Mutations in a nanobody modelled against the phosphatase SixA

The starting design is a 125-residue nanobody whose CDR2 and CDR3 loops rest on a largely helical surface of phosphohistidine phosphatase SixA, from the archaeal TACK group. All structures and binding changes described here are computed, not measured in the laboratory.

Target sequence: MRRLYIMQHGKAYPKEVDPDRKLTEEGIRETQAIARFLASKHVKISKIFHSGKTRARMTAEIIGEILNVKDIYEAEGLSPLDDPNIWARKVGEFDEDIMLVGHLPHLSKLVTVLLNVDREAVKIRYSGILCLLDEDGRWIIEWYVTPDLI

Starting nanobody sequence: QVQLVESGGGVVQTGDSLMLSCTVSGHISNIKYTGWFRQTPRKQREFVAAISVKYGVEIYGNSVKGRFTVSRDNAKNMVYLRMNSLKPEDTAVYFCAVLESYYYDSRDPNYYDYWGQGTQVTVSS

In silico complex, binder last:
């Protein structure tokens, strides 16, 4: 069975404070904490894809270092307003466990498409990680972890 | 291996400003954070400030937030600590240090990989 990990970037500065919208210190700490938690549970991820926006790239790099994931790529289709069907189709092309690091509202819409439901099913938190399991051709929620629960 | 050299310390009066510099040289490609720490006799090293190398995220200790500014010049591989509104309590030896990993807390001196020799800052009342 294949797993798909969906992660929203960590807390970031508003554009008015930082034009690059880098992760805040809190966003870095929460991302480190969630990554260490996953490492302690021996979660294995083959590839990480991110939107290319600074906050998503920083998040992906922190996760990748802590989980020892070398294959980290910028990919189209993961920006806040992108068409969720792009990655809904693309995830089927992978024979390995991957992580997507992105943004709202895109990730919420992507999850809706993958679960085949009509409306928002998961409140995706900053640095939160949702694990979807491919069970006989359908994506189902295996678990969801957020920094405030660990 | 990485080498760090601090400069800019000295004796100043309460309310003065001072800028410390740290020159970072050697094998610098793996550095994630450059941090500033300070130490007084009989006390553990206190976190002062840090800056992430790639993204420039600034992190401050509670006792210096709003008074001190950390910055870097990537072209010169230099990191700076501008200290404003200095108090006698800021008297210490100031060290710069580098951390080569995102795994560890950038505020914790025990995880820093390389250290400078330190520069004395003395703030008279």
């Amino acid at each position: 069975m294949r797993r798909l990990y969906i992660m929203q970037h960590g807390k970031a500065y508003p554009k008015e404070v930082d034009p690059d919208r880098k992760l805040t210190e809190e966003g870095i700490r929460e991302t480190q904490a969630i990554a260490r938690f996953l490492a302690s549970k021996h979660v294995k991820i083959s590839k990480i894809f991110h939107s290319g926006k600074t906050r998503a790239r920083m998040t992906a790099e922190i996760i990748g270092e802590i989980l020892n994931v070398k294959d980290i790529y910028e990919a189209e289709g993961l920006s806040p307003l992108d068409d969720p069907n792009i990655w809904a189709r693309k995830v089927g092309e992978f024979d390995e466990d991957i992580m997507l690091v992105g943004h709202l509202p895109h990730l919420s819409k992507l999850v809706t498409v993958l679960l085949n439901v009509d409306r928002e099913a998961v409140k995706i938190r900053y640095s939160g990680i949702l694990c979807l399991l491919d069970e006989d051709g359908r994506w189902i929620i295996e678990w969801y972890v957020t920094p405030d629960l660990i | 291996q990485v080498q760090l050299v601090e400069s800019g310390g000295g004796v100043v009066q309460t309310g003065d400003s001072l800028m410390l510099s740290c020159t970072v040289s050697g094998h610098i490609s793996n550095i994630k954070y450059t941090g500033w720490f300070r130490q007084t006799p009989r006390k553990q090293r206190e976190f002062v400030a840090a800056i992430s190398v790639k993204y420039g995220v600034e992190i401050y200790g509670n006792s210096v937030k709003g008074r001190f500014t950390v910055s870097r010049d990537n072209a010169k591989n230099m990191v700076y600590l501008r200290m404003n509104s200095l108090k006698p309590e800021d008297t210490a030896v100031y060290f710069c240090a580098v951390l080569e990993s995102y795994y560890y807390d950038s505020r914790d001196p025990n995880y820093y990989d390389y250290w400078g020799q330190g520069t004395q800052v003395t703030v008279s009342s």

Residues are numbered sequentially along each chain, not by an antibody scheme. The binder's CDR2 covers target residues Lys22, Glu25, Ile28, Thr54, Met58 and Glu61, while CDR3 reaches Gln32, Arg36, Ile62, Glu65 and Ile66 and also meets both of those first glutamates. Each design is compared with the best so far, called the working design.

The K54M variant is thought to leave the binder far less able to bind. In CDR2, Lys54 forms a salt bridge with target Glu61. Methionine is similar in length but uncharged, and the variant has no reliable modelled pose, suggesting that the charge matters.

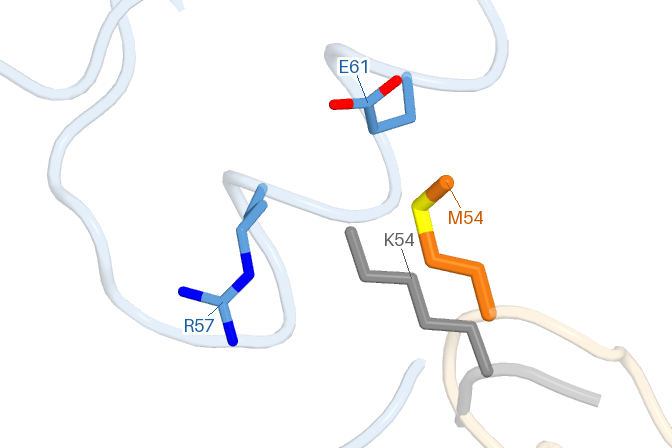
K54M beside target Arg57 and Glu61, with the old side chain gray, the new one orange and target residues blue. Here and below, any dashes link polar atoms that lie close in one sampled model; only those that persist from model to model count as bonds in the text.

For Y55F+Y103R+Y104H, the prediction is severely impaired binding, with no dependable pose. Phenylalanine lacks the hydroxyl with which CDR2 Tyr55 can hydrogen-bond to target Glu61. In CDR3, arginine brings positive charge to where Tyr103 lies against target Arg36 and Ile66, while the replaced Tyr104 only grazes Gln32. The three effects cannot be separated.

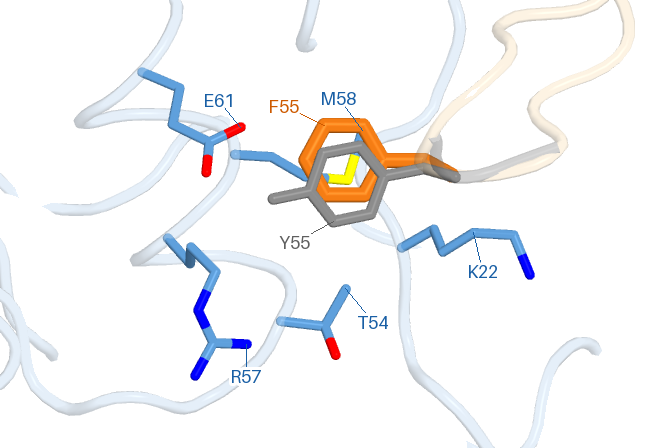
Y55F overlaid on the earlier pose, with target Thr54, Met58 and Glu61.

Modelled with the target, Y55Q is seemingly a much weaker binder. Besides its hydrogen bond, Tyr55 packs against target Thr54, Met58 and Glu61. Glutamine can hydrogen-bond but offers no ring for packing, which may be why no convincing pose emerges.

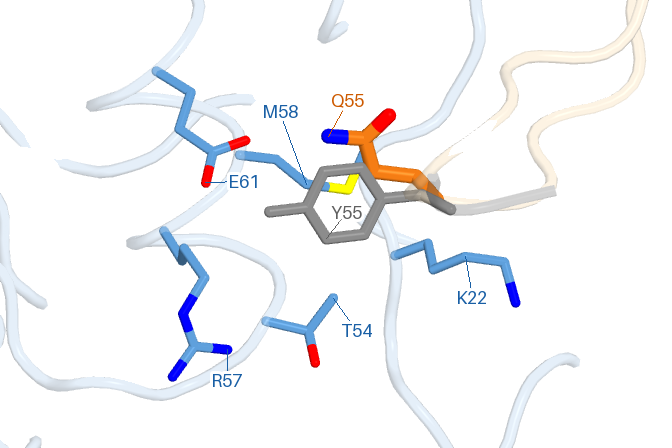
Y55Q overlaid on the earlier pose, near target Thr54, Met58 and Glu61.

Variant Y33F has higher predicted affinity and becomes the working design. This CDR1 residue only brushes target Ile28 and Gln32, with or without its hydroxyl, so the contacts do not explain the gain.

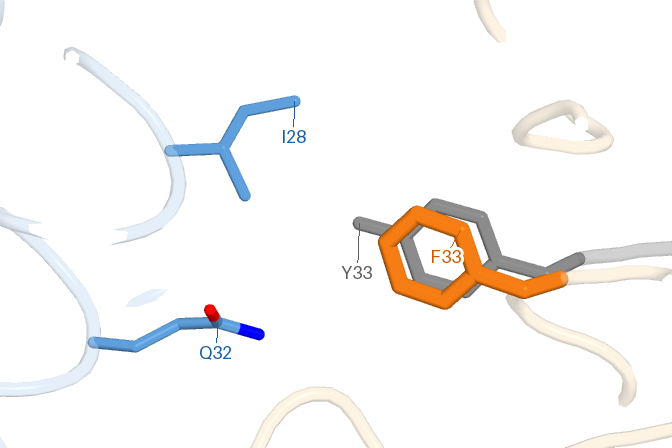
Y33F beside target Ile28 and Gln32.

Once I59H is introduced, the modelled interaction weakens sharply. Ile59 in CDR2 packs against target Glu25, and with histidine the binder cannot be placed with confidence. A polar ring may fit here less well than a branched aliphatic chain.

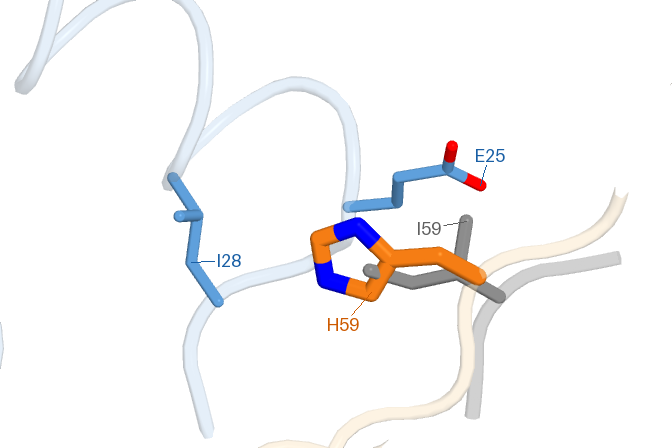
I59H with target Glu25 and Ile28.

The I59R variant is expected to bind far less well. Arginine could in principle pair with target Glu25, yet no reliable pose replaces the isoleucine packing. Shape and nonpolar contact appear to matter more here than an opposite charge.

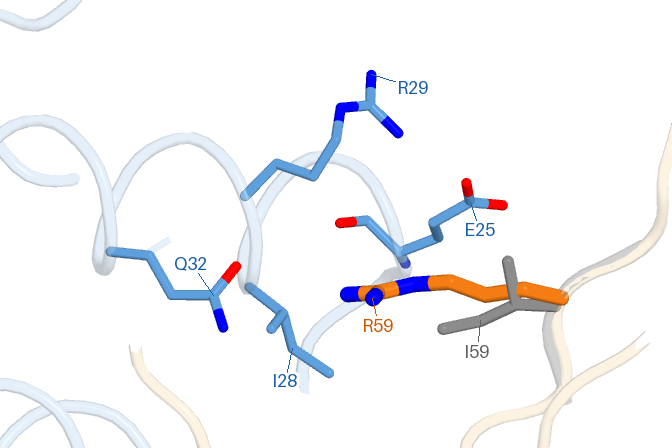
I59R overlaid on the earlier pose, with target Glu25, Ile28, Arg29 and Gln32.

The model indicates greatly impaired binding for Y55W+V57M+I59Y. All three mutations enlarge CDR2 contact residues, including Val57, which rests on target Lys22 and Ile28. Crowding could account for the lack of a credible pose, although no single mutation can be blamed.

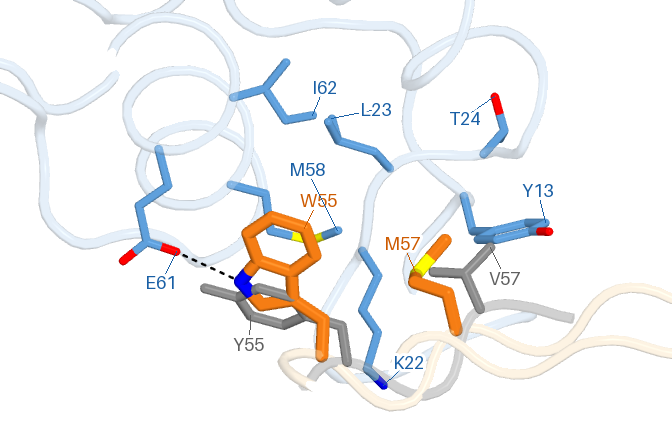
V57M and Y55W among target residues including Lys22, Thr24, Met58 and Glu61.

In the modelled complex, N30D+F33Y+R107E appears much weaker, and its placement is uncertain. Asn30 in CDR1 has no steady target contact, and F33Y undoes the earlier gain. Arg107 in CDR3 forms a salt bridge with target Glu25, though it also lies near target Arg29. Reversing its charge plausibly turns that bridge into repulsion, but this mutation is not tested alone.

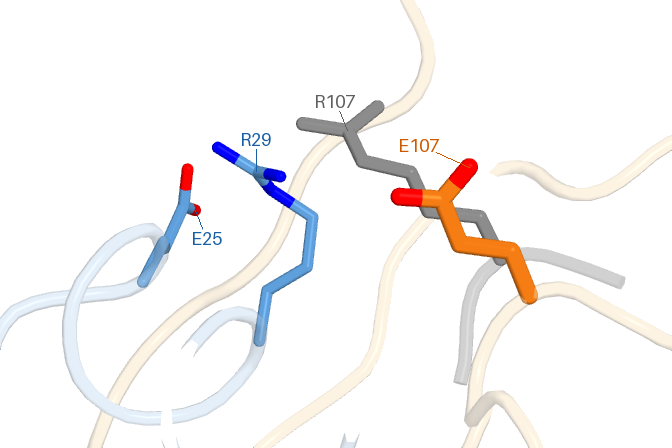
R107E with target Glu25 and Arg29.

Predicted affinity is higher for Y102W+Y103L+P109A, and these CDR3 mutations are carried forward. Trp102 keeps the tyrosine's backbone hydrogen bond to target Gln32 and its packing on Ile62 and Glu65, adding contact with Ile28 and a backbone hydrogen bond to Glu65. Binder Ser101 also gains a hydrogen bond to Glu65. Leu103 preserves the backbone bond to target Arg36 and the packing on Arg36 and Ile66, so these contacts need no ring. Position 109 has no steady contact before or after.

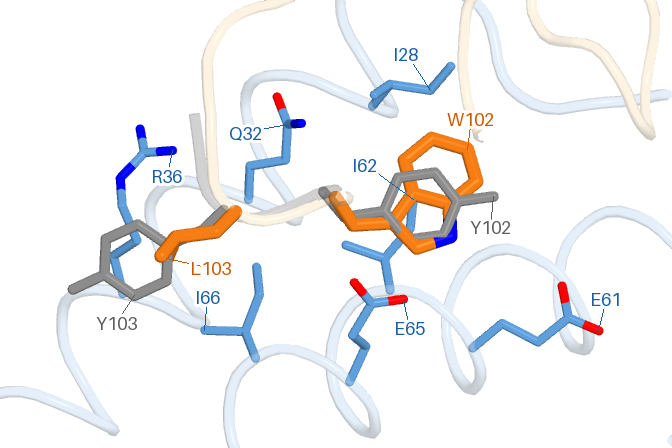
Y102W and Y103L with target residues including Ile28, Gln32, Arg36, Ile62, Glu65 and Ile66.

With W102M in place, the computed interaction weakens. Methionine retains the backbone bond to target Gln32 and the packing on Ile62 and Glu65, but the Ile28 contact and the hydrogen bonds from positions 101 and 102 to Glu65 disappear. This suggests that the broad, rigid indole helps seat the loop.

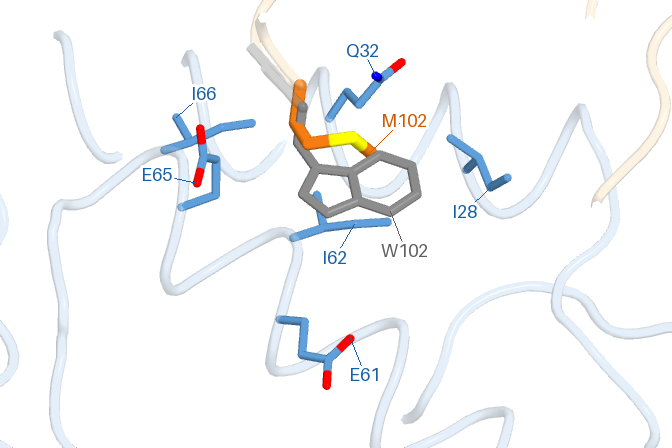
W102M with target residues including Ile28, Gln32, Ile62 and Glu65.

Y55S is predicted to leave the binder far less able to bind, and yields no trustworthy pose. Serine keeps a hydroxyl but is probably too short to reach target Glu61 or cover Thr54 and Met58 as tyrosine does.

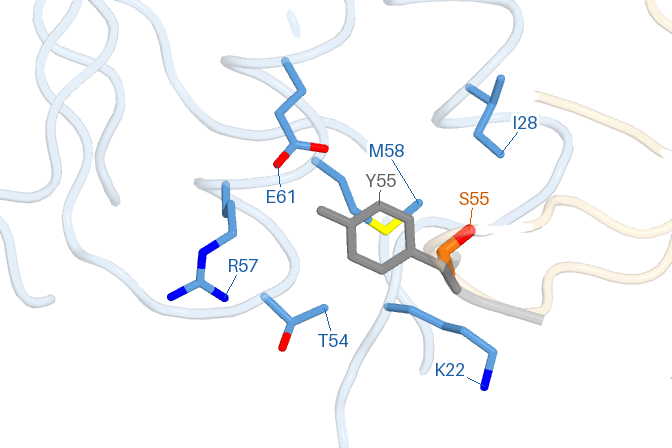
Y55S overlaid on the earlier pose, near target Thr54, Met58 and Glu61.

For S52V, the model gives greatly improved binding, and this becomes the working design. Ser52 in CDR2 has no steady target contact, whereas valine lightly touches target Ile28. Meanwhile, binder Trp102 trades its packing on Ile28 for Ile66. So slight a direct contact hardly explains the large gain, which may instead reflect better seating of the loops.

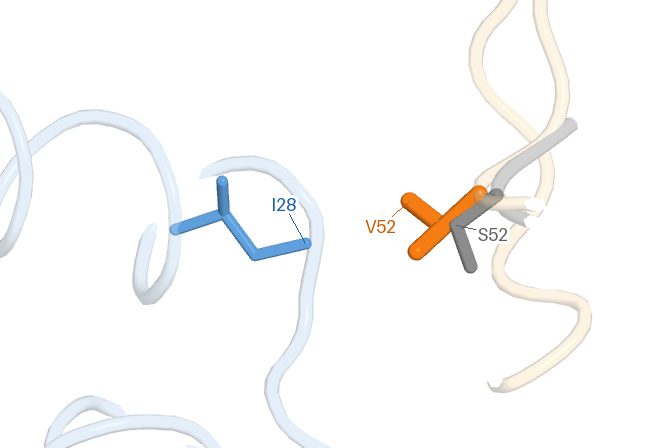
S52V beside target Ile28.

Modelled against the target, Y55L seems a far weaker binder, without a well-defined pose. Leucine offers nonpolar surface for target Met58 but cannot hydrogen-bond to Glu61. Together with the glutamine and serine variants, this suggests that the site needs both the ring and its hydroxyl.

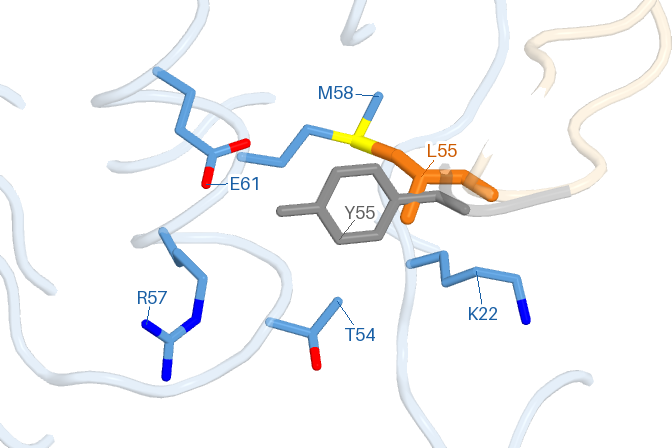
Y55L near target Thr54, Met58 and Glu61.

Variant Y104D has much lower predicted affinity. In the working design, Tyr104 makes a backbone hydrogen bond to target Gln32. Aspartate loses this bond and merely skims Gln32 and Arg36, forming no salt bridge. The tyrosine may hold the CDR3 backbone in position.

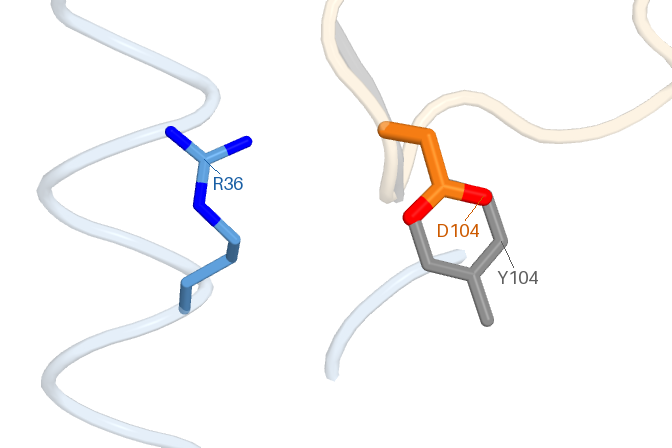
Y104D with target Arg36.

Once S106A is introduced, the modelled interaction stays about the same. Neither side chain at this CDR3 position makes steady contact with the target, and the working design keeps its serine.

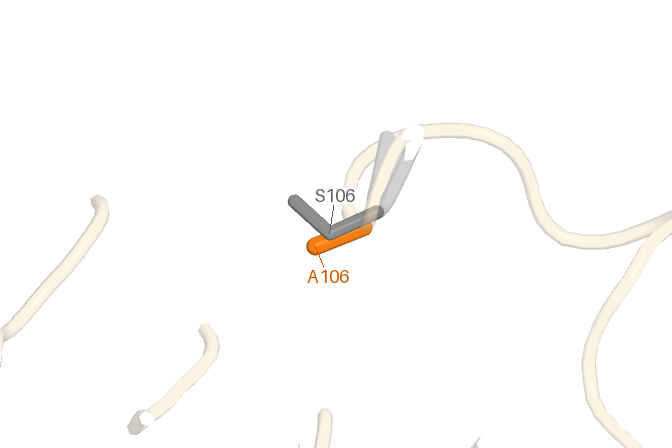
S106A, with no target residue close enough to be drawn.

The best design overall is Y33F+S52V+Y102W+Y103L+P109A, which has a confidently modelled interface and is predicted to bind far better than the starting nanobody.

Final sequence: QVQLVESGGGVVQTGDSLMLSCTVSGHISNIKFTGWFRQTPRKQREFVAAIVVKYGVEIYGNSVKGRFTVSRDNAKNMVYLRMNSLKPEDTAVYFCAVLESWLYDSRDANYYDYWGQGTQVTVSS

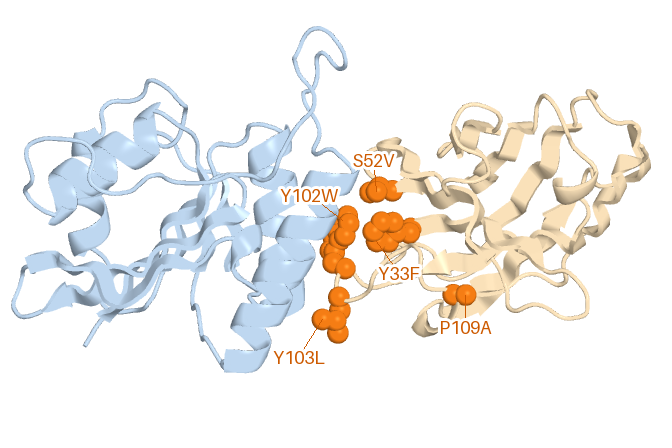
The final complex, with the target pale blue, the binder pale orange and side chains that differ from the start as orange spheres.

The predictions favor a binder that meets this target's glutamates with positive charges: Lys54 at Glu61, Arg107 at Glu25 and, in the final model, Lys32 at Glu65. In CDR2, they favor tyrosine at 55 for both packing and hydrogen bonding, and branched nonpolar residues at 52 and 59, with Val57 retained against target Lys22 and Ile28. Phenylalanine is preferred to tyrosine at 33. In CDR3, they favor a large aromatic at 102 over target Ile62, Glu65 and Ile66, supported by Leu103, Tyr104 and backbone hydrogen bonds to target Gln32, Arg36 and Glu65. They argue against removing the charge at 54, replacing Tyr55, putting histidine or arginine at 59, or placing methionine at 102 or aspartate at 104. Enlarging several CDR2 residues together and reversing the charge at 107 also look unfavorable, though both rest on combined mutations.